# Reading a nanobody's interface with an antibiotic biosynthesis monooxygenase

Our starting design is a 123-residue nanobody that sits against helices and an adjoining loop of an antibiotic biosynthesis monooxygenase from Pseudomonadota. Every structure here is a computer model, and every effect on binding is predicted from those models, not measured.

Target sequence: MIVLIGHFRLPADNVEAARAPITSVVSATRLEAGCVKYAYAEDPDDAGLFHVSEVWTDKASLDAHFASAHMKQWQADRQVLGMLDREITAYTTSSAEKL

Starting nanobody: QVQLVESGGGLVQAGGSLRLSCTASGRTDSIIAYAWFRQAPGKERDRVSAISKESDLTWYHDSVKGRFTISRDNAKNTVYLQMNSLKPEDTAVYYCAAIAPVGPGSDETFDYWGQGTQVTVSS

Predicted complex (target, then binder):
């Protein structure tokens, strides 16, 4: 499995404008084959900081995600929203256990 | 590999209107967003407005909200800025910018710039 963990920042004044674009990309991505988890969550103590957590079954599914129409639209929308400080790391896992 | 040409600037009285146009040429299929910037003499270049090429999402600086409207015609590779209720403080060189990703799936972008068009608002 591939786990993506990271964050991005939006200017605090743009957080409300981001709600619909974020809902759109998240809802479309959750319908993709190989999407196990996909979430953006605003930090409760730092307005405009968003935590990213994603889980994908394999690299082929993740590559198809990056080429999707909804990701191309999100890439455009996040530029309009003035996204800053985007840092996402992919971890290739050898195993996973539910706790 | 994207060229931008602005037009529609000029001299206008306070309270008047202007419509700026910016036409993109070259590899326009790579463009994902357009923006308008302005720079008054001795000031930093500031973002005035932006629009997604892929959606209807727009952004406006607070100083222009309710007065300026950004729009686009993708068939003509053209972005517009309708400027209403102009004030002397809107006097600046206005620049069109186009934003394109470096490559597929990349979070890095190029900004392409026009040469600018002068807008002068007299009191």
């Amino acid at each position: 499995m591939i786990v993506l963990i990271g964050h991005f920042r939006l200017p605090a004044d743009n957080v409300e404008a981001a709600r619909a674009p974020i809902t759109s990309v998240v809802s479309a991505t959750r319908l993709e084959a190989g999407c196990v988890k996909y979430a953006y969550a605003e930090d409760p103590d730092d307005a405009g900081l968003f935590h990213v957590s994603e889980v994908w079954t394999d690299k082929a599914s993740l590559d198809a995600h990056f080429a999707s129409a909804h990701m191309k639209q999100w890439q455009a929308d996040r530029q309009v929203l003035g996204m800053l400080d985007r840092e996402i790391t992919a971890y290739t896992t050898s195993s996973a256990e539910k706790l | 590999q994207v060229q931008l040409v602005e037009s529609g600037g000029g001299l206008v009285q306070a309270g008047g209107s202007l419509r700026l146009s910016c036409t993109a040429s070259g590899r326009t299929d790579s463009i994902i967003a357009y923006a308008w910037f302005r720079q008054a003499p001795g000031k930093e270049r500031d973002r005035v407005s932006a629009i997604s090429k892929e959606s209807d999402l727009t952004w406006y600086h607070d100083s222009v909200k309710g007065r300026f409207t950004i729009s686009r015609d993708n068939a003509k590779n053209t972005v517009y800025l309708q400027m209403n209720s102009l004030k002397p403080e809107d006097t600046a060189v206005y620049y069109c910018a186009a934003i394109a990703p470096v490559g597929p799936g990349s979070d890095e972008t190029f900004d392409y710039w026009g040469q600018g068009t002068q807008v002068t608002v007299s009191s």

Residues are numbered sequentially along each chain, not by an antibody convention. In CDR2, Ser52 and Ser55 hydrogen-bond to target Asp77, Trp59 bonds to target Asn14, and Leu57 and Ala50 lie against a largely nonpolar patch around target Val80. Framework Arg47 bonds to the backbone of target Gln79 and Val80, and CDR1's Ile32 rests on target Gln75 and Ala76. In CDR3, Ile99 meets target Gln79, Ser106 bonds through its backbone to target Gln75, and Asp107 forms a salt bridge with target Arg86.

Each mutant is built on, and compared with, the best design so far, which we call the incumbent.

## Glu108 to Ser

Problem: What happens to predicted binding if we change Glu108 to Ser in CDR3?

Solution: Very little, so the incumbent stays. Glu108 has no steady partner, whereas the serine's backbone bonds to target Gln79. Meanwhile Trp59 loses its bond to target Asn14, and the gain and loss may cancel.

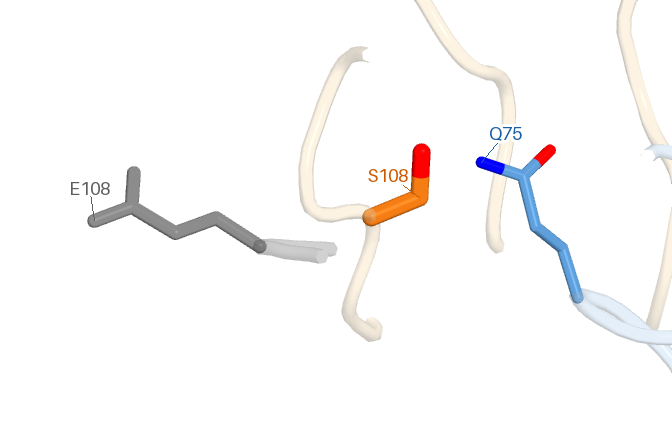
Glu108 to Ser near target Gln75, with the old side chain gray, the new one orange and the target blue. Each close-up shows one of several predicted models, with close polar atoms joined by dashes; the text counts only contacts that most of the models share.

## Leu57 to Ile and Asp107 to Leu

Problem: Make a call on Leu57 to Ile in CDR2 with Asp107 to Leu in CDR3: keep, cut or indifferent?

Solution: Indifferent; predicted binding is flat, and neither replacement is adopted. Isoleucine, an isomer of leucine, covers the same target residues: Pro21, Asp77, Val80 and Leu81. Leu107 gives up the salt bridge to target Arg86 and finds no lasting substitute, which suggests the bridge is dispensable.

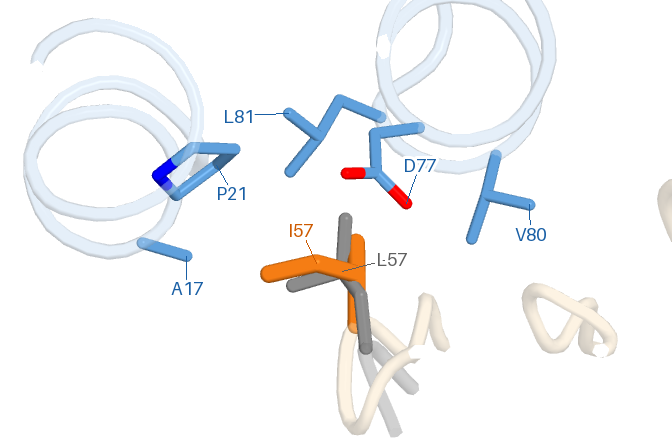
Leu57 to Ile beside target Pro21, Asp77, Val80 and Leu81.

## Ser52 to Asn and Pro101 to Gly

Problem: With Ser52 to Asn in CDR2 and Pro101 to Gly in CDR3, is predicted binding stronger or weaker?

Solution: Much weaker, and the model cannot place the mutant with confidence. Ser52 bonds to target Asp77 in the incumbent, while Pro101 only grazes target Gln75. Asparagine may crowd the serine's site, or glycine may loosen a loop that proline stiffens; we cannot separate the two.

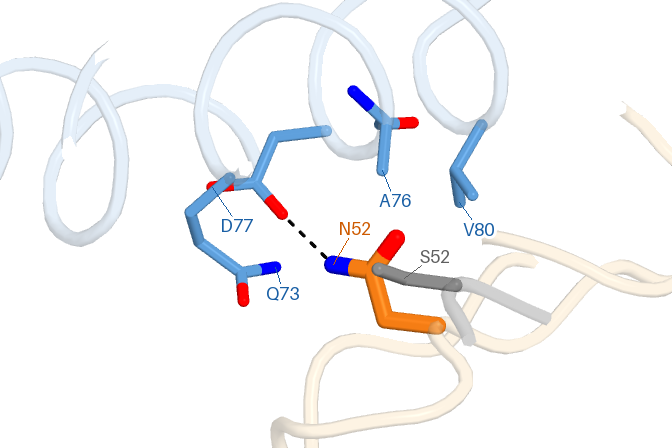
Ser52 to Asn among target Gln73, Ala76, Asp77 and Val80.

## Ile32 to Val and Ser52 to Trp

Problem: What is expected if we take Ile32 to Val in CDR1 and Ser52 to Trp in CDR2?

Solution: Predicted binding falls sharply, again without a reliable pose. Valine shortens the side chain resting on target Gln75 and Ala76, and tryptophan puts a bulky ring where a hydroxyl meets target Asp77. Crowding at 52 is plausible, though not isolated.

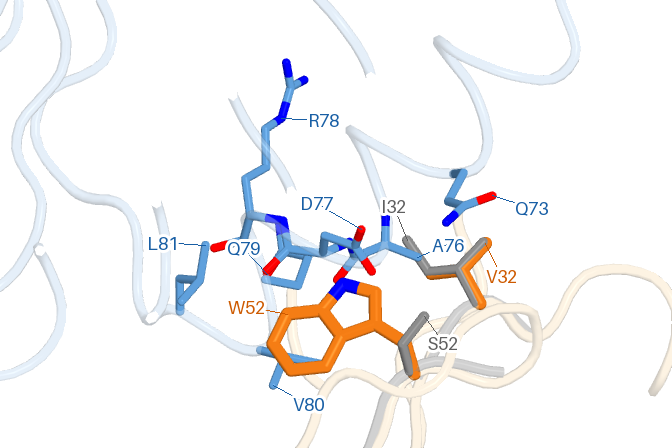
Ser52 to Trp and Ile32 to Val, laid onto the earlier pose, along the target from Gln73 to Leu81.

## Leu57 to Arg and Trp59 to Ile

Problem: Keep, cut or indifferent for Leu57 to Arg with Trp59 to Ile, both in CDR2?

Solution: Cut; predicted binding worsens. Arg57 gains a salt bridge with target Asp77 and a bond to target Ser24, but leaves Val80 and Leu81. Ile59 reaches target Leu81 but cannot make tryptophan's bond to Asn14. Although Asp107 finds new partners, Arg47 loses its bond to target Gln79, Ser55 to Asp77, and Ser106 to Gln75. The new polar contacts apparently do not repay the disruption.

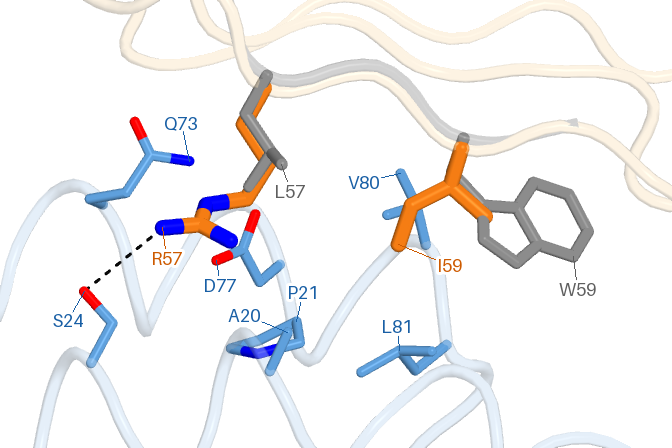
Leu57 to Arg and Trp59 to Ile near target Pro21, Ser24, Asp77 and Leu81, with the old binder laid onto the new pose.

## Thr109 to Arg

Problem: Which word fits predicted binding after Thr109 to Arg in CDR3, stronger or weaker?

Solution: Neither; it is about equal, and the incumbent stands. Threonine brushes target Gln79, while arginine holds no steady contact. Neighboring Glu108 gains packing and a salt bridge to target Arg78, but the interactions of Trp59, Ser106 and Asp107 with the target lapse. It looks like an even trade.

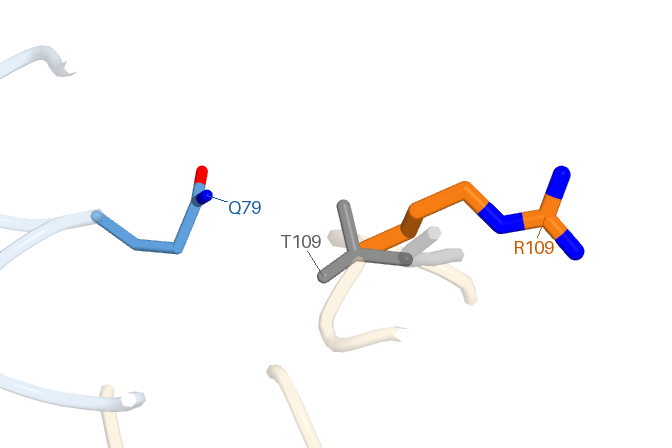
Thr109 to Arg near target Gln79.

## Glu54 to Phe and Glu108 to Ser

Problem: What happens to predicted binding with Glu54 to Phe in CDR2 and Glu108 to Ser in CDR3?

Solution: It improves greatly, and this mutant becomes the incumbent. Glu54 hardly reaches target Gln73, but phenylalanine lies against Lys72, Gln73 and Ala76. Even polar residues such as lysine and glutamine have hydrocarbon stems that a ring can cover. Position 108 has no steady contact before or after, and Ser108 alone changed little, so Phe54 probably supplies the gain.

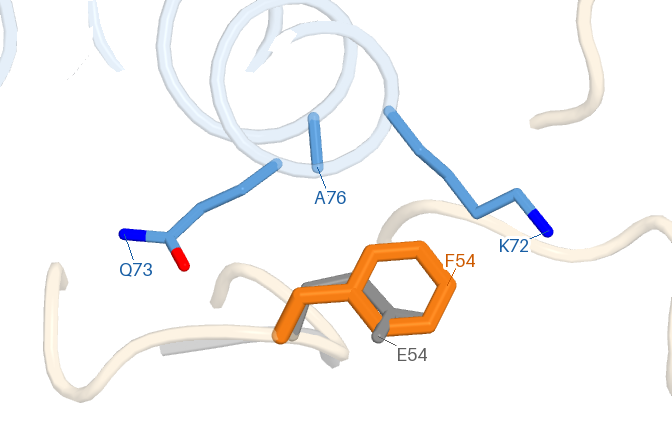
Glu54 to Phe beside target Lys72, Gln73 and Ala76.

## Thr109 to Val and Phe110 to Tyr

Problem: What is your call on Thr109 to Val with Phe110 to Tyr in CDR3?

Solution: Cut; binding is predicted to worsen. Valine exchanges threonine's hydroxyl for a methyl and loses a faint contact with target Gln79. Tyrosine just reaches that residue, where phenylalanine has no steady partner. Such small shifts do not explain the decline.

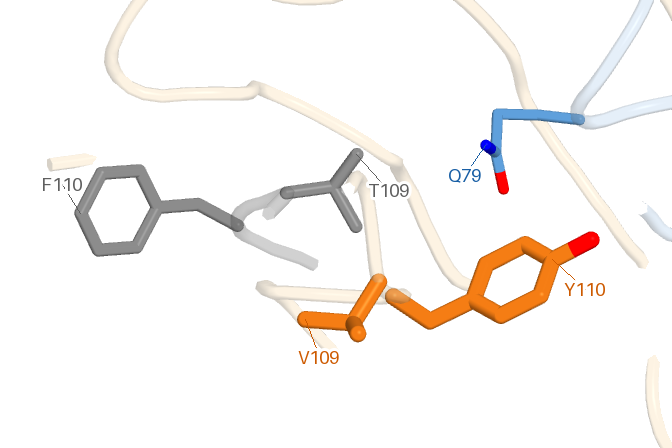
Thr109 to Val and Phe110 to Tyr near target Gln79.

## Ile99 to Ala and Phe110 to Tyr

Problem: Is predicted binding stronger or weaker with Ile99 to Ala and Phe110 to Tyr in CDR3?

Solution: Stronger, and both replacements join the incumbent. Ala99 still touches target Gln79, and now Tyr110 and CDR1's Ala33 pack against it too. Ser52 gains target Ala76, and Asp107 shifts its packing from target Arg86 to Leu84. Trimming residue 99 may let its neighbors close around the glutamine, but neither replacement is tested alone.

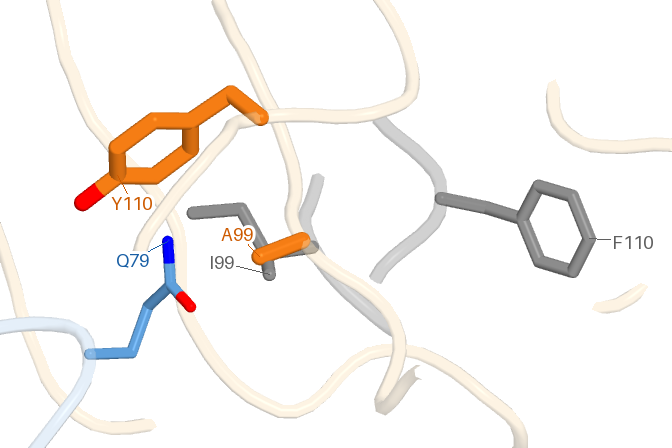
Ile99 to Ala and Phe110 to Tyr around target Gln79.

## Leu57 to Phe and Ser106 to Asp

Problem: What should we expect from Leu57 to Phe in CDR2 with Ser106 to Asp in CDR3?

Solution: Predicted binding gets weaker, so we drop both. Phe57 covers the same patch as leucine, Asp106 loses serine's light contact with target Arg86, and Phe54 slips off target Gln73. Either the larger ring or the new charge could be responsible.

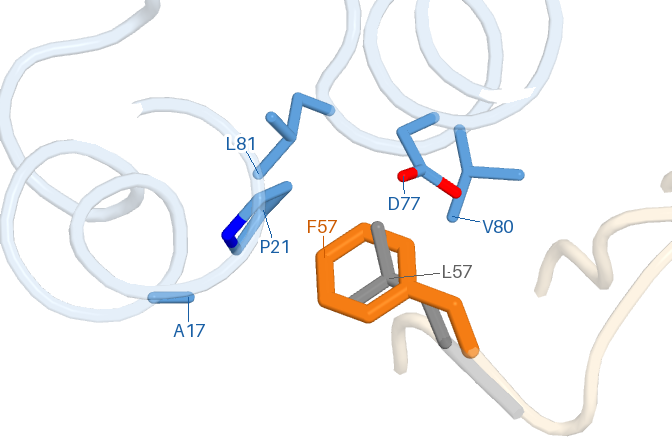
Leu57 to Phe beside target Pro21, Asp77, Val80 and Leu81.

## Lys53 to Val

Problem: Keep, cut or indifferent for Lys53 to Val in CDR2?

Solution: Indifferent; predicted binding is level, and Lys53 remains. Both side chains only skim target Ala76, although Phe54 picks up packing there. The lysine's charge seems to matter little.

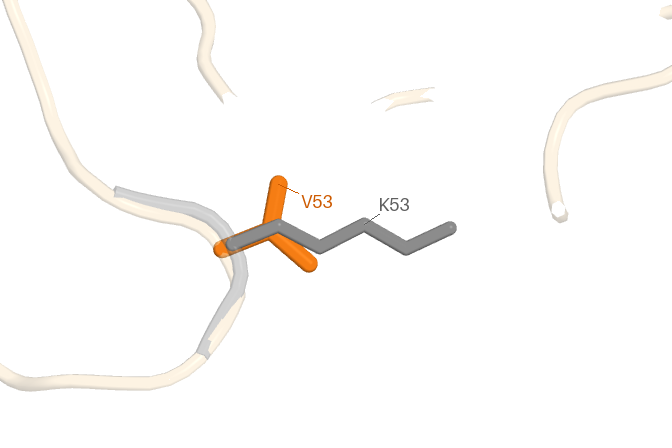
A close view of Lys53 to Val, with no target residue near enough to draw.

## Ile51 to Gln

Problem: Does Ile51 to Gln in CDR2 make predicted binding stronger or weaker?

Solution: Neither, so the incumbent holds. Nonpolar or polar, residue 51 scarcely meets target Val80, which may explain the tolerance. Phe54 again gains target Ala76 without a clear benefit.

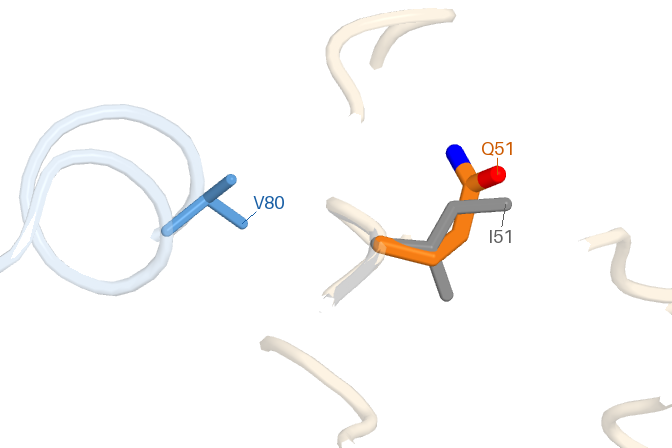
Ile51 to Gln near target Val80.

## Gly105 to Lys

Problem: What happens to predicted binding if we change Gly105 to Lys in CDR3?

Solution: It improves, and Lys105 is carried forward. Glycine grazes target Arg86; lysine grazes Gln79, Met83 and Arg86, with no salt bridge. Ser108 gains a backbone bond to target Gln79. The benefit may be indirect, since replacing flexible glycine can steady a loop.

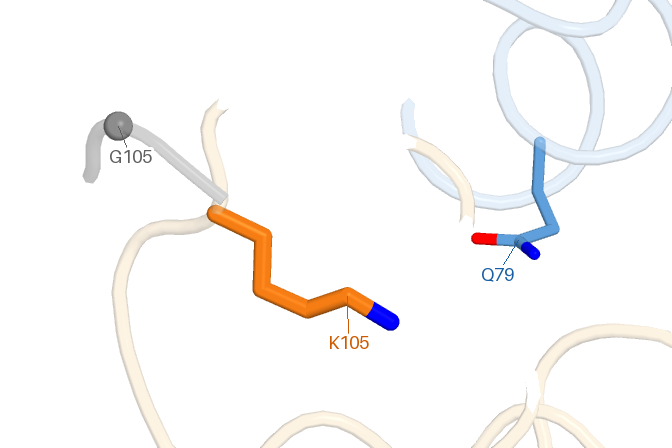
Gly105 to Lys near target Gln79, with the old binder laid onto the new pose.

## Ser52 to Thr

Problem: Give a call on Ser52 to Thr in CDR2: keep, cut or indifferent?

Solution: Cut; predicted binding worsens. Threonine keeps contact with target Ala76 and adds Val80, but loses the hydrogen bond to Asp77. Ser55 leaves target Gln73 and Leu57 leaves Pro21, though Ser108 gains a bond to the backbone of target Arg78. An extra methyl is enough to hurt, suggesting a tight site, consistent with the asparagine and tryptophan mutants.

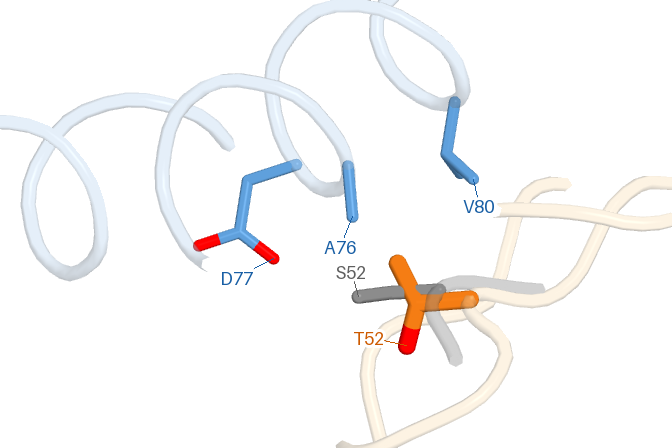
Ser52 to Thr beside target Ala76, Asp77 and Val80.

## Ser106 to Asp and Thr109 to Lys

Problem: Stronger or weaker: how does the model judge Ser106 to Asp with Thr109 to Lys in CDR3?

Solution: Weaker, so neither is kept. In this incumbent, Ser106 pairs backbone to backbone with target Asp85 and Arg86. Aspartate loses that pairing, Asp107 lets go of target Leu84 and Asp85, and Ser52 leaves target Ala76. Lys109 preserves threonine's backbone bond to target Gln79. Suspicion falls on Asp106, perhaps repelled by target Asp85, though it never appears alone.

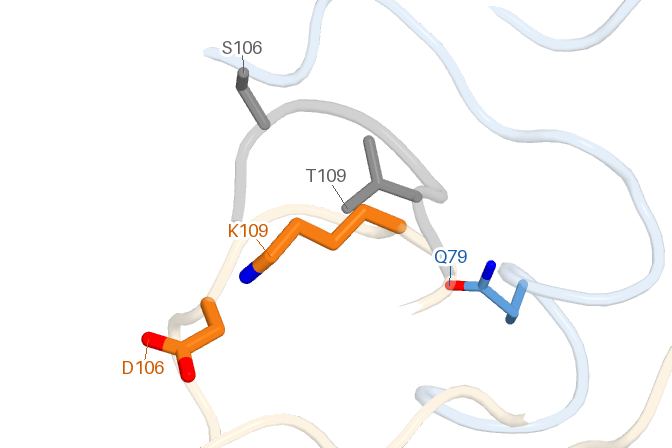
Ser106 to Asp and Thr109 to Lys near target Gln79, with the old binder laid onto the new pose.

## Lys53 to Leu and Tyr110 to Ile

Problem: What happens with Lys53 to Leu in CDR2 and Tyr110 to Ile in CDR3?

Solution: Predicted binding gets weaker, and the incumbent stays. Leu53 loses a marginal contact with target Ala76, and Ile110 loses tyrosine's packing on target Gln79. Ala33 also leaves Gln79 and Ser106 loses its backbone pairing, while Pro101 and Gly103 engage target Gln75. Since valine was tolerated at 53, losing the ring is the likelier cause.

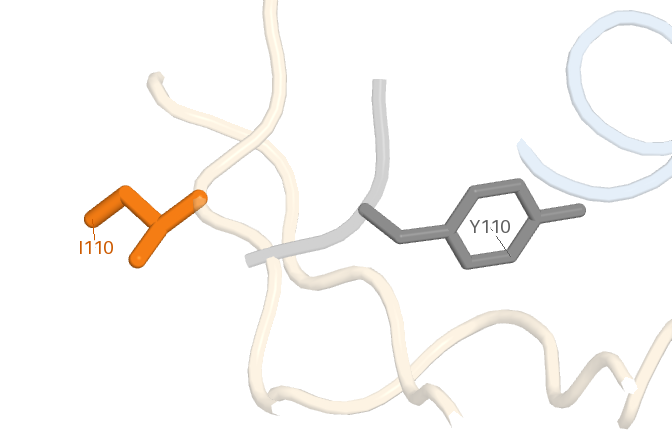
Tyr110 to Ile, with the old binder laid onto the new pose and no target residue near enough to draw.

## What this target wants

The best design carries Phe54, Ala99, Lys105, Ser108 and Tyr110. It is predicted to bind far better than the start, with a confidently modelled interface.

Final nanobody: QVQLVESGGGLVQAGGSLRLSCTASGRTDSIIAYAWFRQAPGKERDRVSAISKFSDLTWYHDSVKGRFTISRDNAKNTVYLQMNSLKPEDTAVYYCAAAAPVGPKSDSTYDYWGQGTQVTVSS

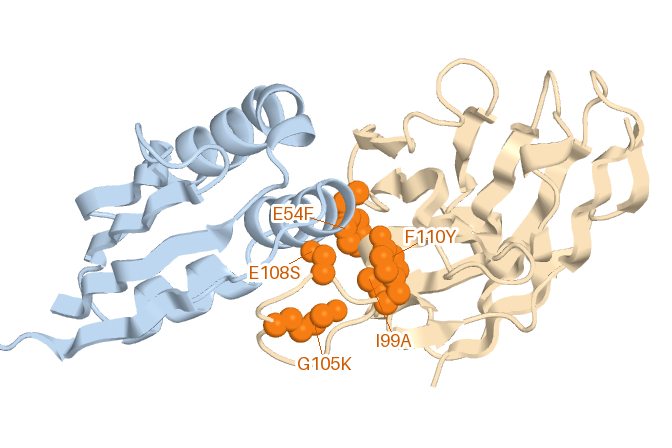
The whole final complex, with the target pale blue, the binder pale orange and the changed side chains as orange spheres.

Along the target's helices, the predictions favor an aromatic ring at binder position 54 against target Lys72 and Gln73, small hydroxyls at 52 and 55 for target Asp77, and a medium aliphatic side chain at 57 over target Pro21, Val80 and Leu81. Binder Ile32, Arg47, Ala50 and Trp59 retain their original contacts.

Around target Gln79, they favor the binder's small Ala33 and Ala99 together with the Tyr110 ring. Along the target loop from Gly82 to Arg86, they favor backbone hydrogen bonding by binder residues 106 to 108, with lysine preferred to glycine at 105. Binder positions 51 and 53 appear more forgiving.

The predictions argue most directly against enlarging Ser52. On the less certain evidence of paired replacements, they also disfavor arginine or phenylalanine at 57, aspartate at 106 and loss of the ring at 110.